The target is a DUF424 family protein from the TACK group of archaea, and the sequence used here may be just one domain of it. DUF marks a domain of unknown function.

Target sequence: MTEEKKYIVRVISAPHYKIVNVCDEEVFGLTLEEGGLVIRISKEFYEGERVGEDELLKILKESSIINLTGERCVSLAINRGFAHKDAVKKVKSVPFLMIFKFTRW

The binder is a nanobody, a single antibody domain that reaches its target mainly through three loops, CDR1, CDR2 and CDR3. Its residues are numbered straight along the chain, not by an antibody scheme.

Starting nanobody, the first template: QVQLVESGGGVVQPGRSLRLSCAASGSLSGILSMGWYRQAPGKQRELVASIDIIGGSTNYADSVKGRFTISRDNSKNTMYLQMNSLKPEDTAVYYCYAWKLYIRNIGGLDAKLYWGQGTQVTVSS

In silico complex, binder last:
């Protein structure tokens, strides 16, 4: 019954490759600090189109390199089989996941 | 930074061949694809040929399929475009490009497109 929560998607396309940065809209713009490490979920990497879950899943299927930030998008990717939970890293409880779909890396 | 230098352009008659070279230098790790664009006077820059650096697959514009071949010599960091059966409509400045992935920190991806200065190819009778 609540309004649909969105994801922010920045797509970078070139011949042979589609690269995407994704974050949950609720973590966009946050600065995370833990043990001297400072990470910004910044406009430079994440500003992009706001999309719903169905459109996000289509983008993930079409993308070659995927960078995800936030509990919702990371959980979605794991639950839909894009990656293993063992690849997830966390800073201040915010999960990060990077997916490379080719085998040479 | 990535630096790209093209060579091998010139003036030739229709039906002749040329081979373009693109020498790459600088920080080359992370390049995902390379290739050639061309731009004729008054027209937009168009893709001619590209190669997937990781997987090795190639792609060609329909107008050049069967006539042009892209290749690489990894030992020299040089990419080539063999252009056979040249036509007047192939007249353009040819630019090589490289597309490089950057991993900035945890949670940061970007990609940058690098261009060479261009080499002129003129096909006229």
């Amino acid at each position: 019954m609540t309004e649909e929560k969105k994801y922010i998607v920045r797509v970078i396309s070139a011949p042979h490759y589609k690269i995407v940065n994704v974050c949950d809209e609720e973590v966009f713009g946050l600065t995370l600090e833990e043990g001297g490490l400072v990470i910004r979920i910044s406009k430079e990497f994440y500003e992009g189109e706001r999309v719903g879950e169905d459109e996000l899943l289509k983008i993930l299927k079409e993308s070659s390199i995927i960078n995800l930030t936030g509990e919702r998008c990371v959980s979605l990717a794991i639950n839909r089989g894009f990656a293993h939970k063992d690849a997830v890293k966390k800073v201040k409880s915010v999960p990060f996941l990077m997916i490379f779909k080719f085998t040479r890396w | 930074q990535v630096q790209l230098v093209e060579s091998g352009g010139g003036v030739v008659q229709p039906g002749r061949s040329l081979r373009l070279s693109c020498a790459a230098s600088g920080s080359l790790s992370g390049i995902l694809s390379m290739g050639w664009y061309r731009q004729a006077p008054g027209k937009q820059r168009e893709l001619v040929a590209s190669i997937d650096i990781i997987g090795g697959s190639t792609n060609y514009a329909d107008s050049v399929k069967g006539r042009f071949t892209i290749s690489r010599d990894n030992s020299k960091n040089t990419m080539y475009l063999q252009m056979n059966s040249l036509k007047p409509e192939d007249t353009a400045v040819y630019y090589c490009y490289a597309w490089k992935l950057y991993i900035r920190n945890i949670g940061g991806l970007d990609a940058k497109l690098y261009w060479g200065q261009g080499t002129q190819v003129t096909v006229s009778s």

The site on the target is largely a greasy strand surface, with I12, I19, I39, I65, F96, M98 and F100 among its residues. Around it lie a loop with P15 and H16, the neighbouring Y17, a helix carrying E44, F45 and Y46, and two positive charges, R10 and K89. In the starting model, the nanobody's CDR3 covers most of the strands: I106 sits against I39, K89 and F96, while L109 lies against I19, N67 and M98 and its backbone hydrogen-bonds to N21. CDR1 and CDR2 cover the H16 and Y17 side, through L32, S50, D52 and I54.

Both the structures and the binding calls here are computed; none has been measured. Each round tests one or two swaps on the template, and a variant replaces the template only if it is predicted to bind better.

## Round 1: N59S

This round makes a single swap in CDR2, N59S. It is predicted to strengthen binding by a large margin, so S59 enters the template. The position itself offers little explanation, since asparagine and serine alike only graze the target's H16. The differences appear elsewhere: the side chain of the nanobody's S33 now hydrogen-bonds to the backbone of P15, and L101 in CDR3 rests against I19. Why so small a trim should bring these about is not clear from the contacts.

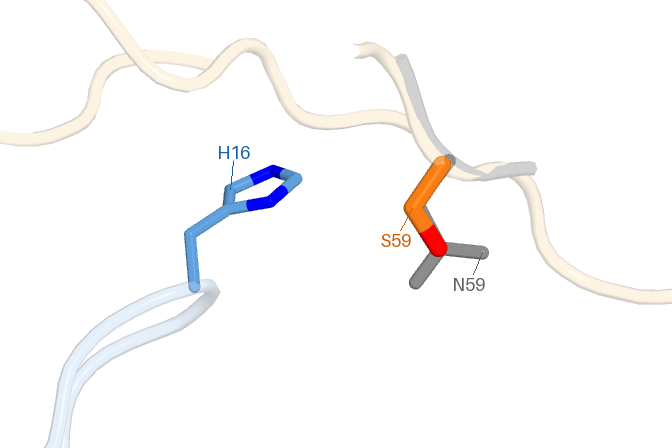
N59S beside the target's H16, with the old side chain in gray, the new one in orange and the target in blue. Here and below, any dashes link polar atoms that lie close in one sampled model; the text counts only contacts that most of the models share.

## Round 2: L109F

Here L109, in CDR3, becomes phenylalanine. Predicted affinity falls steeply, and the template stays as it is. In the template, L109 nestles among I19, I65, N67 and M98, and its backbone hydrogen-bonds to N21. F109 keeps all of that and also reaches I66 and F100, so the contact list does not account for the drop. One possible reason is size: the bulkier ring may crowd a space that leucine already fills.

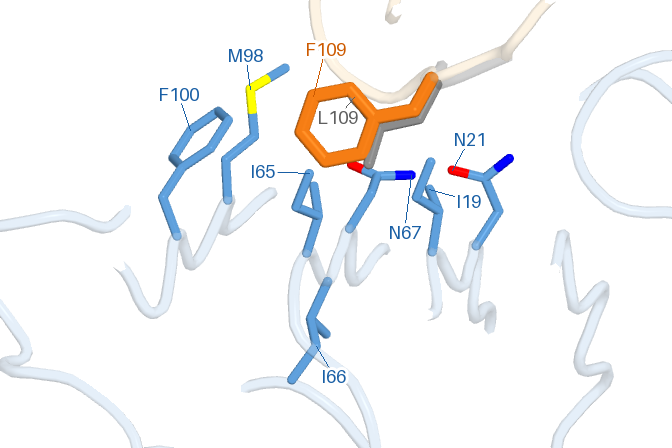
L109F among the target's I19, N21, I65, I66, N67, M98 and F100.

## Round 3: L32F/L109P

Two swaps come together, L32F in CDR1 and L109P in CDR3. The pair is predicted to weaken binding greatly, and the template is kept. L32 normally lies against the target's Y17, and L109 holds its greasy contacts and the backbone bond to N21. The model finds no reliable placement for the variant, so its new contacts cannot be read. Proline stiffens the backbone, which may disturb the loop at L109, but the share due to L32F is unknown.

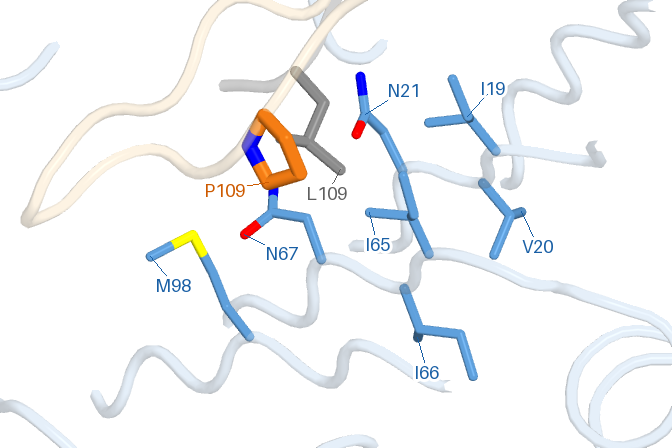
L109P near the target's I19, V20, N21, I65, I66, N67 and M98.

## Round 4: Y97N/N105G

Both swaps fall in CDR3: Y97N and N105G. Computed binding goes up clearly, and the pair joins the template. Y97 had leaned on the target's P15, and N97 has no lasting contact. N105 had none to lose, and G105 just brushes M98. Nearby, the nanobody's W99 takes up contact with P15 and I54 gains W105, while D52 gives up a backbone hydrogen bond to H16. W99 may make up for the lost tyrosine, though the two swaps cannot be told apart.

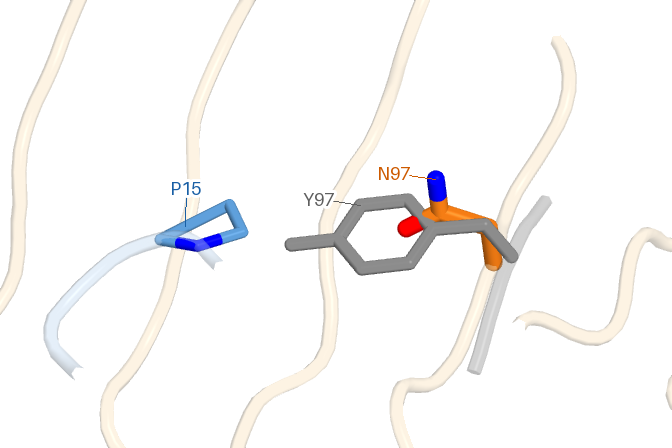
Y97N beside the target's P15.

## Round 5: D52Y/L101K

D52Y in CDR2 is paired with L101K in CDR3. The pair is predicted to destabilize the complex severely, and the template does not change. D52 touches the target's H16 and Y17 and hydrogen-bonds to Y17, while L101 sits against I19 and I65. Neither replacement can be placed with confidence. Lysine's charge is a likely poor match for two isoleucines, but D52Y may matter as much or more.

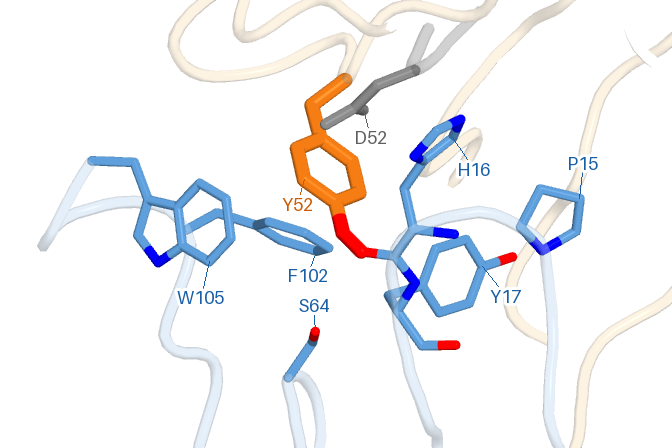
D52Y near the target's P15, H16, Y17, S64, F102 and W105.

## Round 6: G107K/D110G

Two CDR3 swaps are made, G107K and D110G. Predicted affinity decreases plainly, and the template stands. The backbone of G107 hydrogen-bonds to the target's Y46; K107 lies against F45 instead. D110 forms a salt bridge with R10, whereas G110 merely skims I12 and F45. I106 also loses its contact with K89. Giving up the pairing of opposite charges probably costs something, though the swap at G107 may contribute too.

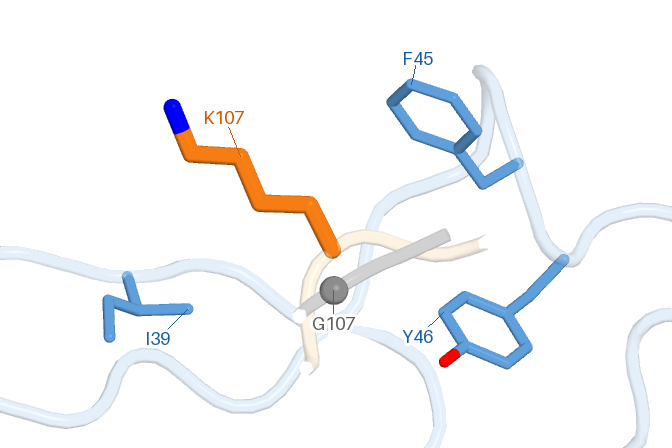
G107K near the target's I39, F45 and Y46.

## Round 7: S33N/I54K

S33N in CDR1 is joined by I54K in CDR2. Computed binding goes down sharply, so neither swap is kept. N33 retains the side-chain hydrogen bond to the backbone of P15 and adds contact with that proline. K54 holds on to W105 but loses Y17, along with I54's backbone hydrogen bond to the target's R104. L101 also lets go of I65. A charged lysine is probably a poorer partner than isoleucine for this aromatic patch, though S33N is not cleared.

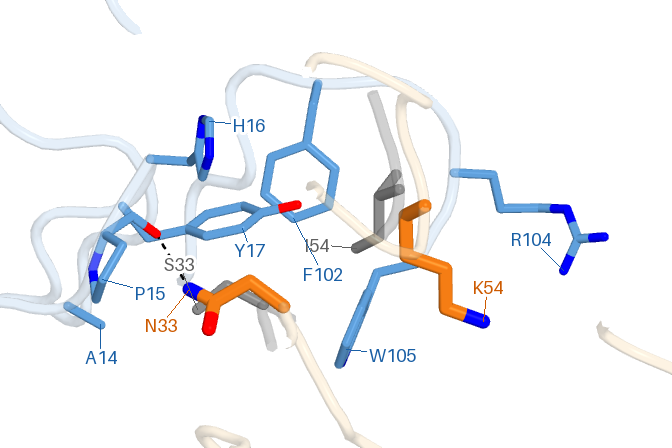
S33N and I54K near the target's A14, P15, H16, Y17, F102, R104 and W105.

## Round 8: S57K/I106Q

The swaps are S57K in CDR2 and I106Q in CDR3. Together they are predicted to weaken binding by a wide margin, and the template remains. Position 57 brushes the target's H16 before and after. I106 fills a space between I39, K89 and F96; Q106 still meets I39 and F96 but not K89. Glutamine's polar end likely suits these greasy neighbours less well, although S57K could also play a part.

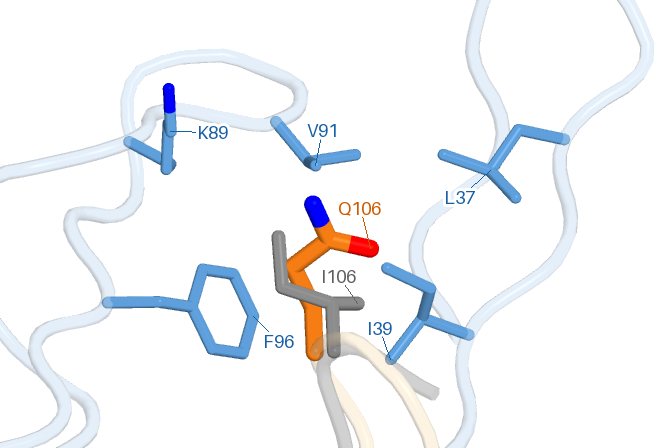
I106Q near the target's L37, I39, K89, V91 and F96.

## Round 9: D52Y/L101I

D52Y returns, this time with the milder L101I. Predicted affinity again drops heavily, and the template holds. As before, D52 offers its hydrogen bond to the target's Y17 and L101 its contacts with I19 and I65, and the variant has no dependable pose to compare. Since L101I brings no charge, lysine is not needed for a failure of this kind. Suspicion shifts toward the shared D52Y, whose tyrosine is bulky and lacks aspartate's charge, but no round tests it alone.

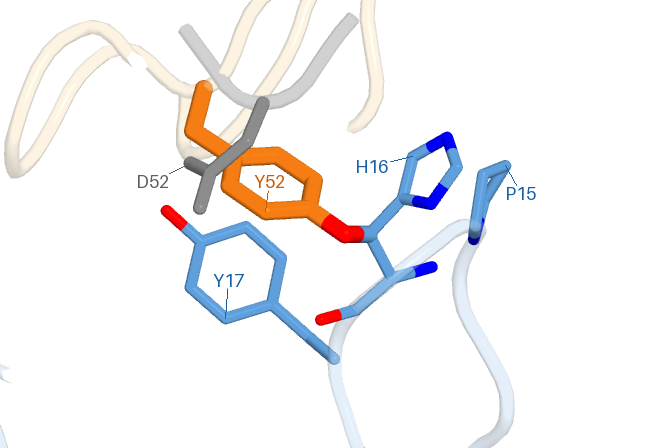
D52Y near the target's P15, H16 and Y17.

## Round 10: S50N/L109D

S50N in CDR2 comes with L109D in CDR3. The pair is predicted to destabilize the complex strongly, and the template is unchanged. S50 hydrogen-bonds to the target's H16, and L109 has its greasy contacts and backbone bond to N21. Neither new residue settles into a trustworthy position. A negative charge among I19, I65 and M98 is a probable problem; what S50N adds cannot be separated.

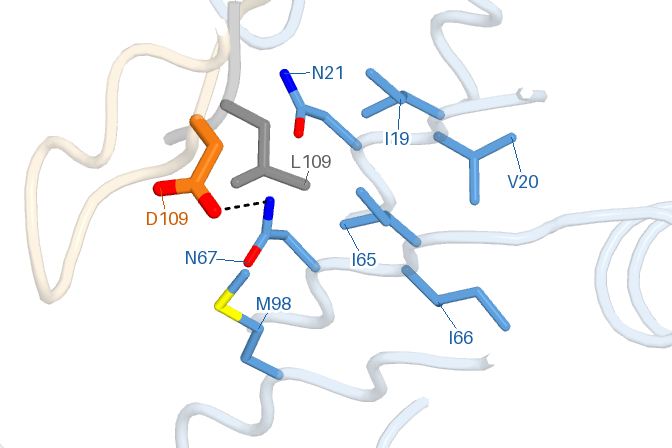
L109D near the target's I19, V20, N21, I65, I66, N67 and M98.

## Round 11: I51V/D52N

Two neighbours in CDR2 change, I51V and D52N. Computed binding goes down by a clear step, and the template is retained. Position 51 just skims the target's H16 in both versions. N52 keeps contact with H16 and Y17, keeps the hydrogen bond to Y17, and even gains a backbone hydrogen bond to H16. The contacts therefore do not explain the loss. N52 does lack aspartate's negative charge, which may matter here.

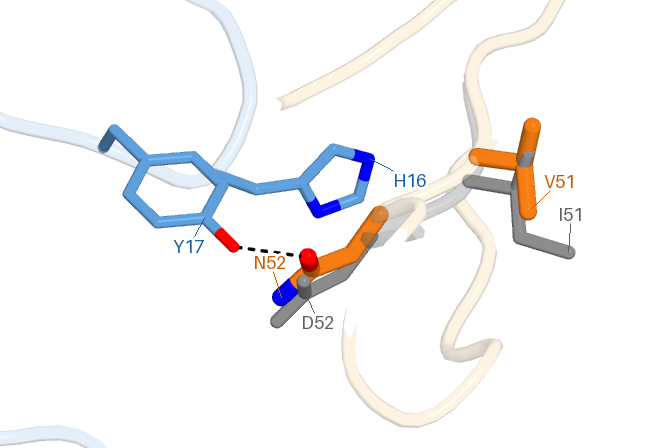
I51V and D52N beside the target's H16 and Y17.

## Round 12: I106L/L109N

Both swaps are in CDR3: I106L and L109N. Predicted affinity falls a long way, and the template stays put. L106 meets the same I39, K89 and F96 as isoleucine did. N109 keeps the backbone hydrogen bond to N21 but loses every packing contact. D110 also loses its salt bridge with R10, and the backbone bond to Y46 passes from G107 to G108. Polar asparagine is probably a weak substitute for leucine on this greasy surface.

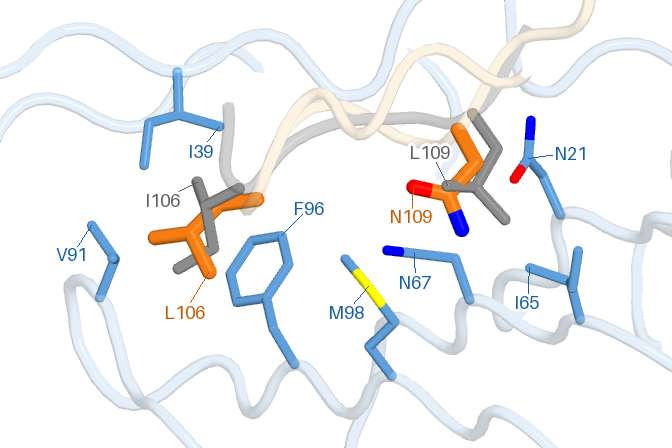
I106L and L109N near the target's N21, I39, I65, N67, V91, F96 and M98.

## Round 13: S50K/A111R

S50K in CDR2 is combined with A111R in CDR3. The pair is predicted to weaken binding greatly, leaving the template in place. S50 supplies a hydrogen bond to the target's H16, and A111 lightly touches I12 and I19. The model gives no firm pose for either replacement. Both put a long, positively charged side chain where a small one sat, so bulk or charge may be to blame, at one position or both.

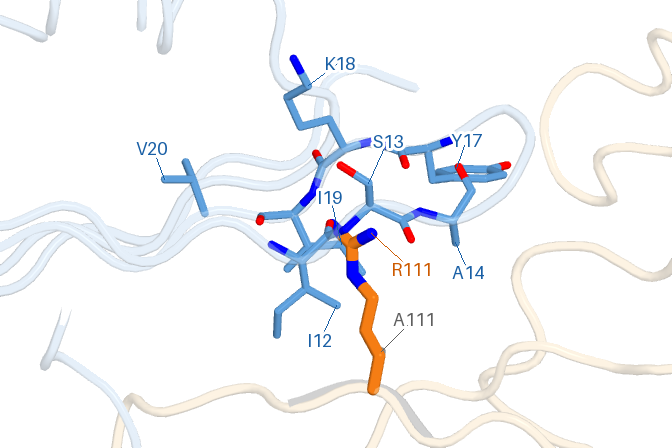
A111R laid onto the earlier design's pose, near the target's I12, S13, A14, Y17, K18, I19 and V20.

## Round 14: S50P/S59R

Two CDR2 swaps are tested, S50P and S59R. Computed binding goes down by a large amount, and the template survives. P50 rests against the target's H16 but no longer hydrogen-bonds to it. R59 finds no lasting partner, where S59 at least grazed H16. Proline has no hydroxyl to replace serine's, a plausible part of the loss, though R59 may share the blame.

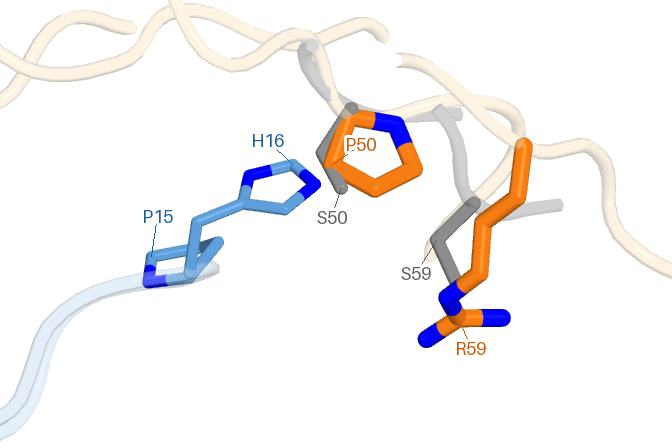
S50P and S59R near the target's P15 and H16.

## Round 15: I54V/R104N

I54V in CDR2 is paired with R104N in CDR3. Predicted affinity decreases plainly, and the template is not replaced. V54 still meets the target's Y17 and picks up F102, but it loses W105 and the backbone hydrogen bond to the target's R104. N104 stays against F45, as the nanobody's own R104 did. G107 gains a backbone bond to N67, while I103 loses F100 and I106 loses K89. Valine's smaller side chain may cover less of the patch, but the two swaps remain entangled.

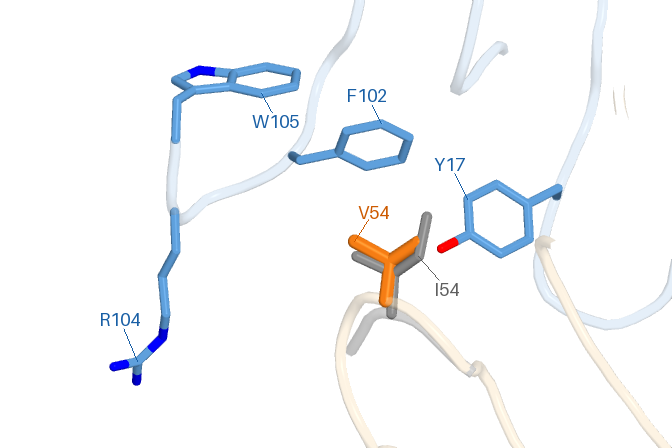
I54V near the target's Y17, F102, R104 and W105.

## Round 16: R104Y/I106L

R104Y and I106L, both in CDR3, are made together. The pair is predicted to strengthen binding clearly, and it enters the template. Y104 occupies the same place against the target's F45, where an aromatic ring may be a better match than arginine. L106 keeps I39, K89 and F96. S50 now touches P15, W99 regains I12, and G107 adds a backbone bond to N67. In exchange, I54 loses W105, and L101 and L109 both lose I19. The gain belongs to the pair.

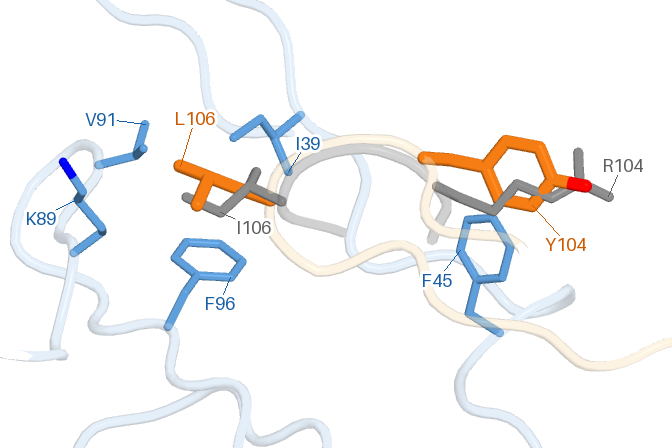
R104Y and I106L near the target's I39, F45, K89, V91 and F96.

## The final design

The last template is the best design overall. It carries N59S, Y97N, N105G, R104Y and I106L, and its predicted binding is far stronger than the starting nanobody's.

Final sequence: QVQLVESGGGVVQPGRSLRLSCAASGSLSGILSMGWYRQAPGKQRELVASIDIIGGSTSYADSVKGRFTISRDNSKNTMYLQMNSLKPEDTAVYYCNAWKLYIYGLGGLDAKLYWGQGTQVTVSS

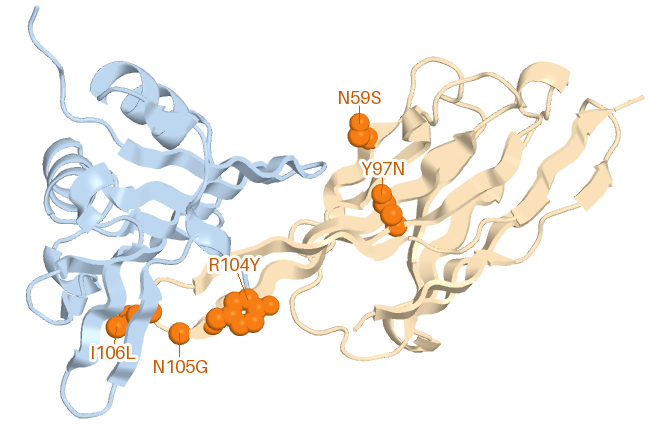
The whole final complex, with the target in pale blue, the binder in pale orange and the side chains that differ from the start as orange spheres.

## What this target wants from a binder

The predictions favor a CDR3 that lays greasy side chains on the strands. Position 109 is the least forgiving: leucine outdoes phenylalanine in a clean single test, and proline, aspartate and asparagine all sit in pairs that fail badly. Position 106 wants a greasy residue facing I39 and F96. Leucine is accepted there in the final design, while glutamine appears in a much weaker pair.

At the edge of CDR3, an aromatic residue at 104 suits F45, and an aspartate at 110 can pair with R10. Glycine at 107 leaves its backbone bonded to Y46 and N67. The cases for 104, 107 and 110 rest on paired swaps, so they are leads, not proofs.

Toward H16 and Y17, the predictions favor small, polar S50, the negative charge of D52 and a greasy I54. Every replacement tried at these three positions belongs to a losing pair. S59 is the one gain seen in isolation, even though it hardly meets the target.

The main things to avoid are charged or polar side chains against the strands, and bulky or positively charged ones in the tight CDR2 contacts. Contact counts also deserve caution: L109F adds neighbours and is still predicted to bind far worse.